# Mutating a nanobody against a DUF192 domain-containing protein

The target, a DUF192 domain-containing protein: MGTWRNGIGSFTVEGRGEAVDLEIAASYGTRRRGLLGRDGIDGALLITPCSSVHTFRMRMTIDVAYLDRELRVLHVHTLKPGRLSRPRPRARHVLESGAGTMERWGIRPGARLTVETREKQEDR

The starting nanobody, numbered sequentially like the target: QVQLQESGGGLVQAGGSLRLSCKASGIIVKFSTMTWYRQAPGKERELVALIIDDDFTKTVDSVKGRFTISRDNVQNTVYLEMNNLKPEDTAVYYCNANDQRDGLVYWGQGTQVTVSS

Predicted starting complex, target first:
Amino acid sequence: MGTWRNGIGSFTVEGRGEAVDLEIAASYGTRRRGLLGRDGIDGALLITPCSSVHTFRMRMTIDVAYLDRELRVLHVHTLKPGRLSRPRPRARHVLESGAGTMERWGIRPGARLTVETREKQEDR
Amino acid sequence: QVQLQESGGGLVQAGGSLRLSCKASGIIVKFSTMTWYRQAPGKERELVALIIDDDFTKTVDSVKGRFTISRDNVQNTVYLEMNNLKPEDTAVYYCNANDQRDGLVYWGQGTQVTVSS
Repeated sequence: MGTWRNGIGSFTVEGRGEAVDLEIAASYGTRRRGLLGRDGIDGALLITPCSSVHTFRMRMTIDVAYLDRELRVLHVHTLKPGRLSRPRPRARHVLESGAGTMERWGIRPGARLTVETREKQEDR
Repeated sequence: QVQLQESGGGLVQAGGSLRLSCKASGIIVKFSTMTWYRQAPGKERELVALIIDDDFTKTVDSVKGRFTISRDNVQNTVYLEMNNLKPEDTAVYYCNANDQRDGLVYWGQGTQVTVSS
């Protein structure tokens, strides 16, 4: 697993074939922002490095998965706005999405994700 | 190496005040989510207050209006000003940092606060 960069990509859950669109927040500024200011997201946001999240000042309820270094799911839960998650020492990445979506995608403790990144759009 | 060192605890009469400090090294408090937790005997560790950005703070309802979290980015220190202390505030108080640069969480060793009636 190399150094992460801001960008886009997709992920799959091992044993399932569906690819899900992914935004990647790797810089300090983008990790701090998270999904702040949004009313929804079509896929998921990967925040990395990250081991704890809060939902203060958010406008949406989210599903949150905490991932270890190998992208295995340690814990999944739903957070309403105005919450702070408890710290998870083994977590290295956090995945965030719209409420109810992680169950639909089969994201549960023990699942492993594979992430494919794409180059940023540079032709602008 | 990251270290969080709490100080300022002690024994105080009900209605009194204390100021806890958490001096950090190896991380920069400005770029971290800084949190105070407390743990009373036989109870789970619970959130007390947090500070996230330059000016966003939150305290839990049980201490609202009595406790204030702040930080000094020059001294790399986080404070918990505790006023009108009550016996139920008796606990070990822990400083916690979620360092936004490495994404990791660090704990201090804790400082005892004891409020006598």

Every structure and binding outcome here comes from computation, not measurement.

## CDR1 and CDR3

Problem: Only mutants that improve binding are worth keeping. Does changing the nanobody's lysine 30 to arginine, threonine 35 to glutamate, asparagine 98 to glutamine and aspartate 102 to glutamate qualify?

Solution: It does not; predicted binding goes down. Neither design has a reliable placement on the target, so contacts cannot explain the drop. The starting sequence remains the incumbent, the best design so far.

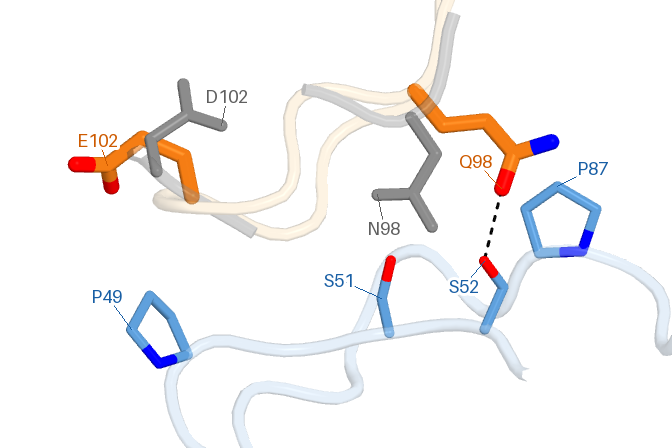
Asparagine 98 to glutamine and aspartate 102 to glutamate, with old side chains gray, new ones orange, and target Pro49, Ser51, Ser52 and Pro87 blue. Throughout, dashed lines are the polar contacts of just the one model drawn; the discussion ignores those that don't recur across predictions.

Problem: How does glycine 103 to arginine, in the binder's CDR3, change affinity?

Solution: The prediction is that it lowers it, so Gly103 stays. A long, charged side chain could restrict the loop, but the pose is too uncertain to tell.

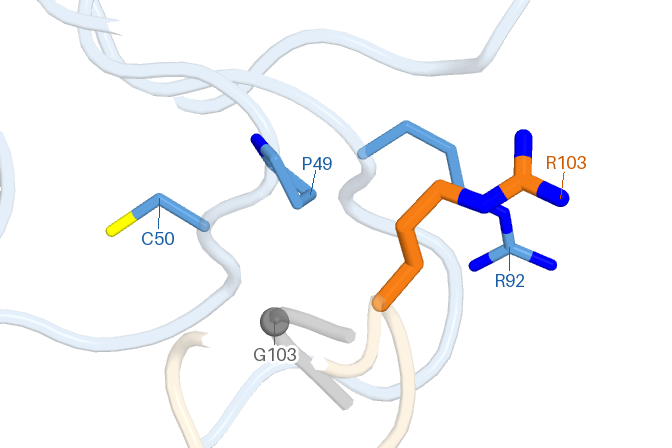
Glycine 103 to arginine, with target Pro49, Cys50 and Arg92.

Problem: Is phenylalanine 31 to tyrosine, in CDR1, deleterious to binding?

Solution: No, it is predicted to be neutral. The ring gains only a hydroxyl, the binder still has no dependable pose, and the incumbent stands.

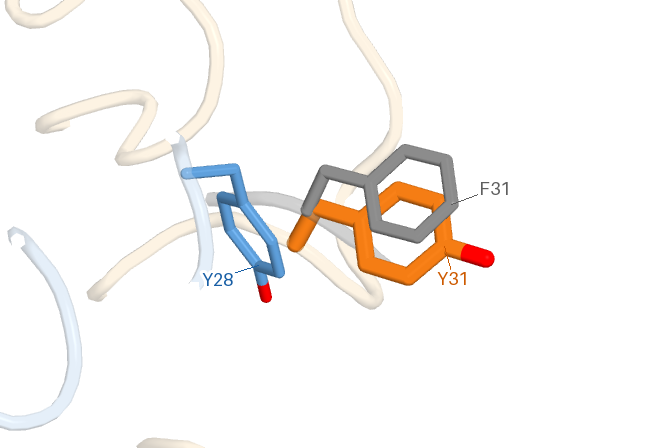
Phenylalanine 31 to tyrosine, with target Tyr28.

Problem: Briefly, what do phenylalanine 31 to isoleucine and glycine 103 to methionine do to binding?

Solution: They impair it in the model and are dropped. With the pose unresolved, neither can be singled out, although both mutants that replace binder Gly103 have now lost ground.

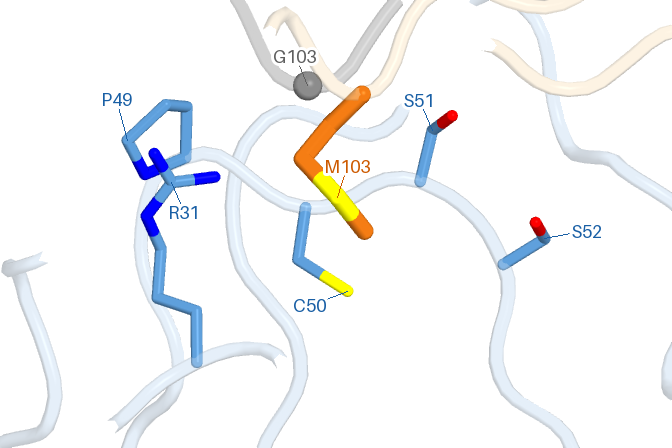
Glycine 103 to methionine, with target Arg31, Pro49, Cys50, Ser51 and Ser52.

## CDR2 and position 100

Problem: Imagine a binder that differs from the incumbent only by isoleucine 52 to leucine, in CDR2. How would its affinity compare?

Solution: Its predicted affinity is higher, and it becomes the incumbent. A credible pose appears, with binder Leu52 resting against His54 in a target loop. Leucine is as large and hydrophobic as isoleucine but branches farther from the backbone, so shape is the likely difference.

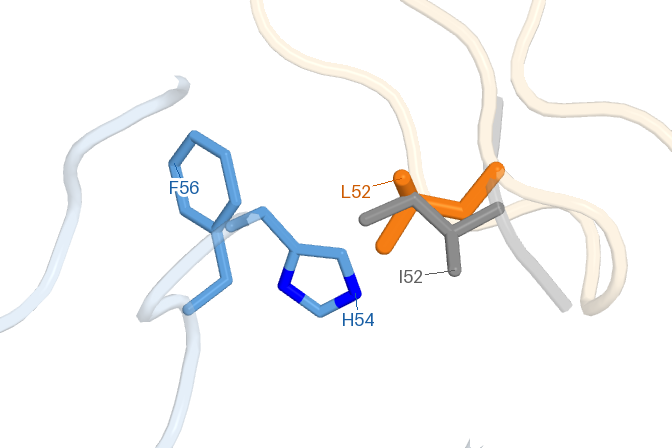
Isoleucine 52 to leucine, with target His54 and Phe56.

Problem: Would lysine 58 to histidine, with glutamine 100 to lysine, make the binder worse or better?

Solution: Better, by prediction, and both carry forward. The contacts do not show why. Binder position 58 lies against target Phe56 before and after, while position 100 keeps its packing on target Tyr28 and a backbone hydrogen bond to target Arg31. Binder Asp53 even stops packing on target Arg32. A histidine ring may suit an aromatic neighbor, but its share of the gain is unknown.

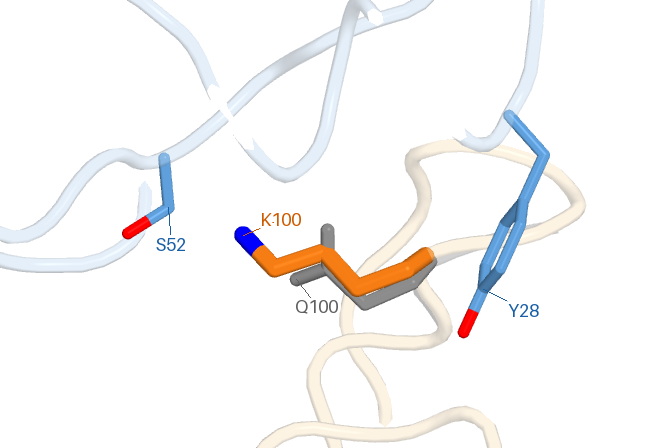
Glutamine 100 to lysine, with target Tyr28 and Ser52.

## Positions 31 and 101

Problem: If only improvements are kept, does phenylalanine 31 to tyrosine qualify on this incumbent?

Solution: It does not; predicted binding is flat. Binder Phe31 sits against Tyr28 in a target helix, whereas tyrosine only grazes it. The looser contact has no evident cost, but Phe31 stays.

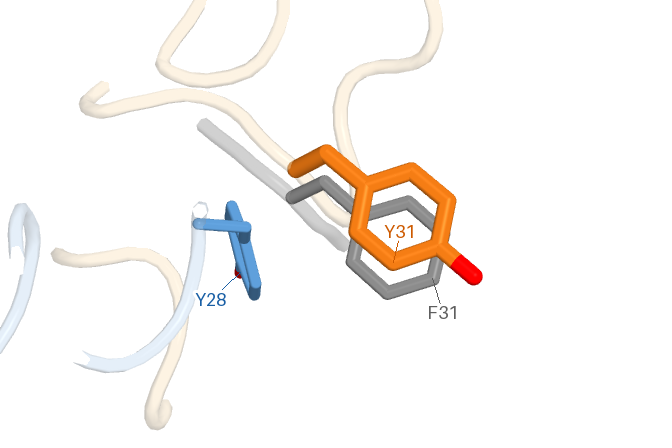
Phenylalanine 31 to tyrosine, with target Tyr28.

Problem: How does arginine 101 to leucine, in CDR3, change affinity?

Solution: It is expected to raise it, and this mutant takes over. Binder Arg101 packs on target Tyr28 and makes a backbone hydrogen bond to target Arg31. Leucine keeps the packing without the bond. Plausibly, a hydrophobic side chain covers the ring well while removing a positive charge near the target's Arg31 and Arg32.

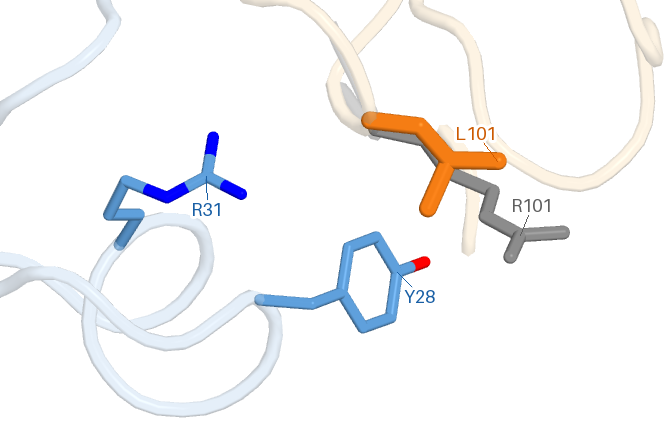
Arginine 101 to leucine, with target Tyr28 and Arg31.

Problem: With Leu101 in place, is phenylalanine 31 to tyrosine deleterious?

Solution: No, the prediction is neutral, and the incumbent is unchanged. Here either ring packs against target Tyr28, which suggests that the hydroxyl matters little.

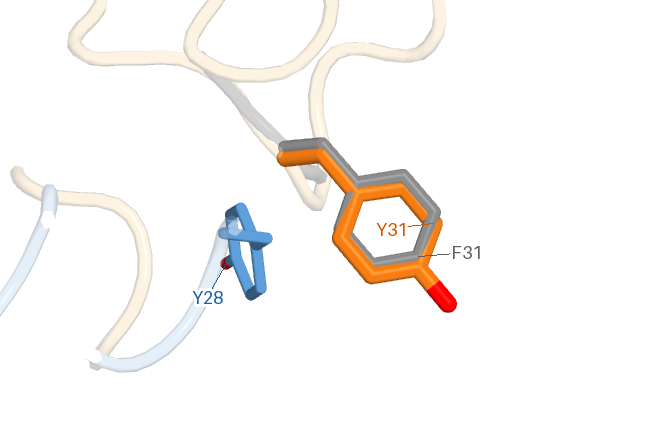
Phenylalanine 31 to tyrosine, with target Tyr28.

## CDR2 and the flanks of CDR3

Problem: In brief, how does binding respond to phenylalanine 56 to tryptophan plus glycine 103 to proline?

Solution: It is severely impaired in the model, and both are discarded. The pose is no longer trustworthy. In the incumbent, binder Phe56 lies against the target's own Phe56 and Arg57, and binder Gly103 hydrogen-bonds through its backbone to target Ser51. Tryptophan may be too bulky, while proline stiffens the loop and lacks a backbone NH. Either could be responsible.

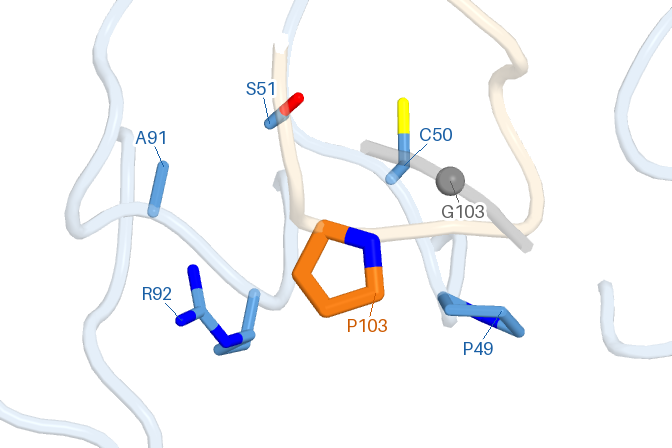
Glycine 103 to proline, laid onto the incumbent's pose, with target Pro49, Cys50, Ser51, Ala91 and Arg92.

Problem: Suppose the incumbent carries leucine 50 to aspartate, asparagine 96 to lysine and valine 105 to tyrosine. How would affinity compare?

Solution: Predicted affinity is far lower, so the incumbent holds. The model can no longer place the binder with confidence. Binder Leu50 normally nestles against target Phe56 and Leu84, Val105 rests on target Pro87, and Asn96 just brushes that proline. Burying aspartate against two hydrophobic residues is a likely cost, though the three mutations cannot be separated.

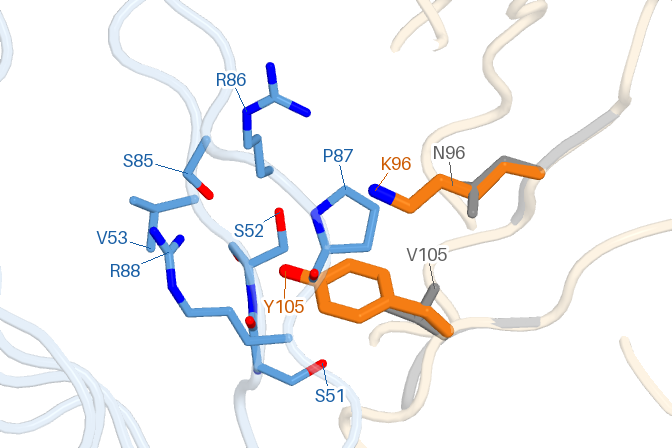
Valine 105 to tyrosine and asparagine 96 to lysine, laid onto the incumbent's pose, with target Ser51, Ser52, Val53 and Ser85 through Arg88.

Problem: Would leucine 104 to glycine leave the binder worse or better?

Solution: Worse, as computed, so Leu104 is retained. It leans on Arg92 in a target strand, whereas glycine makes only a glancing contact with target Ser51. Binder Gly103 also loses its backbone-to-backbone hydrogen bond with that serine. A substantial side chain at 104 seems useful for covering the arginine.

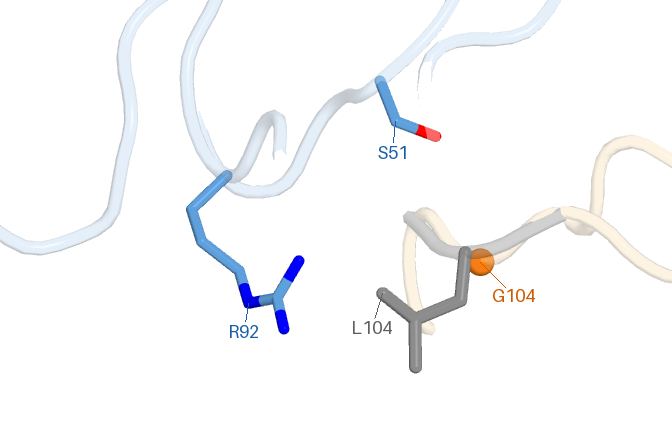
Leucine 104 to glycine, with target Ser51 and Arg92.

Problem: Does valine 105 to phenylalanine qualify as an improvement in binding?

Solution: It does not; predicted binding is level, and the incumbent stays. Valine touches target Pro87, while the larger ring also reaches target Ser51, Ser52 and Arg88. Binder Tyr37 gains packing on target Pro87, and binder Asn98 shifts its hydrogen bond from the backbone of target Ser52 to Ser51. However, binder Gly103 loses its backbone-to-backbone bond with target Ser51. The gains and losses may cancel.

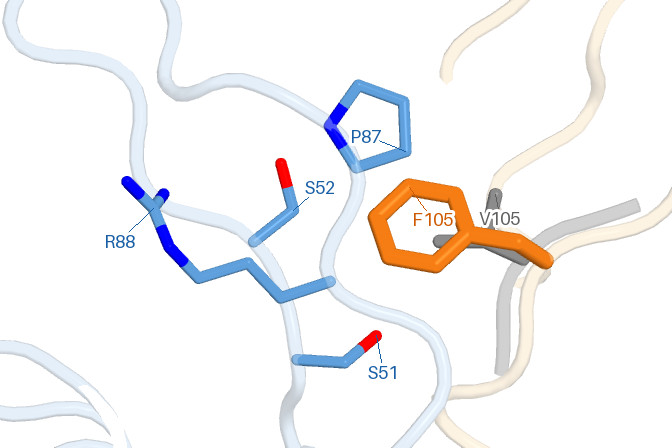
Valine 105 to phenylalanine, with target Ser51, Ser52, Pro87 and Arg88.

## Across the binder's loops

Problem: How do aspartate 55 to glycine, leucine 104 to tyrosine and valine 105 to phenylalanine together change affinity?

Solution: They are predicted to raise it, and all three enter the incumbent. Binder Phe105 and its neighbors rearrange as in the previous mutant, which gained nothing, so the improvement probably needs at least one of the other mutations. Binder Tyr104 keeps leucine's packing on target Arg92 and adds hydrogen bonds to target Arg69 and Arg92, as befits a ring with a polar tip. Position 55 has no persistent target contact either way, though glycine could help the CDR2 turn.

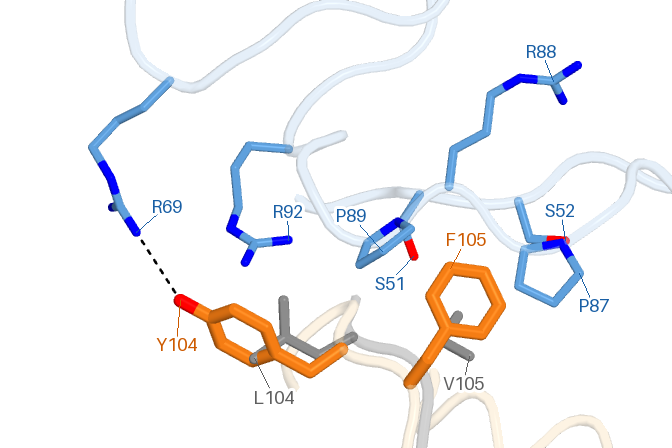
Valine 105 to phenylalanine and leucine 104 to tyrosine, with target Ser51, Ser52, Arg69, Pro87, Arg88, Pro89 and Arg92.

Problem: Is it deleterious to combine isoleucine 28 to leucine, phenylalanine 31 to tyrosine, threonine 33 to isoleucine and aspartate 102 to threonine?

Solution: No, the set is predicted to be advantageous and is kept. Binder position 28 still makes no lasting contact, and Tyr31 packs on target Tyr28 as phenylalanine does. Unlike threonine, binder Ile33 lightly touches target Ser52, His54 and Leu84. Position 102 trades a slight contact with target Pro49 for a backbone hydrogen bond to target Arg92.

Elsewhere, binder Asn98 and Lys100 gain hydrogen bonds to target Ser52, and binder Asp53 swaps a salt bridge with target Arg32 for packing. Binder Tyr37 leaves target Pro87, and Lys100 leaves target Tyr28. No single mutation can take the credit, although Tyr31, neutral alone on earlier incumbents, is an unlikely source.

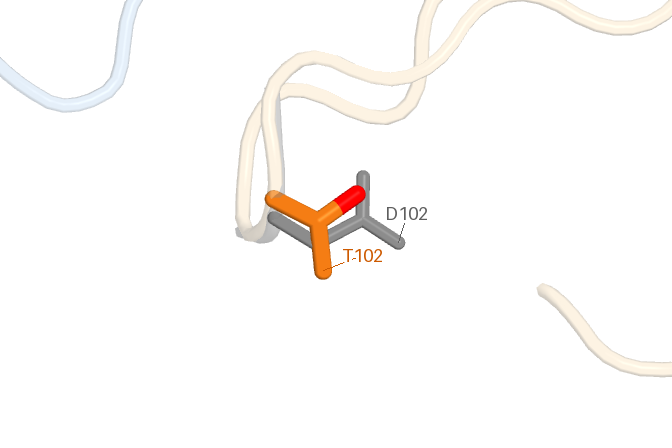
Aspartate 102 to threonine, with no target residue near enough to be drawn.

## What the predictions favor

This last mutant is the overall best, with a confidently modelled interface and far better predicted binding than the start: QVQLQESGGGLVQAGGSLRLSCKASGILVKYSIMTWYRQAPGKERELVALILDDGFTHTVDSVKGRFTISRDNVQNTVYLEMNNLKPEDTAVYYCNANDKLTGYFYWGQGTQVTVSS

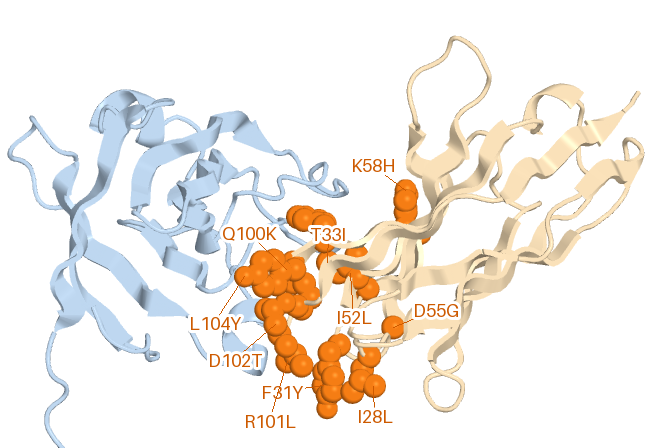
The final complex, with the target pale blue, the binder pale orange and the mutated side chains as orange spheres.

On the target's loop around His54 and Phe56, the predictions favor hydrophobic and ring-shaped partners. Binder Leu52, preferred to isoleucine, meets His54. Binder Leu50, Phe56 and His58 gather around target Phe56, with Leu50 also reaching target Leu84.

At the target's helix, they favor leucine over arginine at binder position 101 and accept phenylalanine or tyrosine at 31, both against target Tyr28. Acidic residues fit nearby: binder Asp53 hydrogen-bonds to that tyrosine, both Asp53 and Asp54 lie against target Arg32, and Asp54 forms a salt bridge with target Arg57.

Along CDR3, binder Asn98, Lys100 and the Gly103 backbone supply hydrogen bonds to target Ser51 and Ser52. A large side chain at 104, here tyrosine, covers target Arg92. Binder Phe105 spreads over the serines and target Pro87 to Pro89, though alone it brings no predicted gain.

The predictions argue against replacing binder Gly103 or stripping the side chain from 104. Charge at 50 or 96, tryptophan at 56 and tyrosine at 105 are also suspect, though each appears only in a combination that fares badly.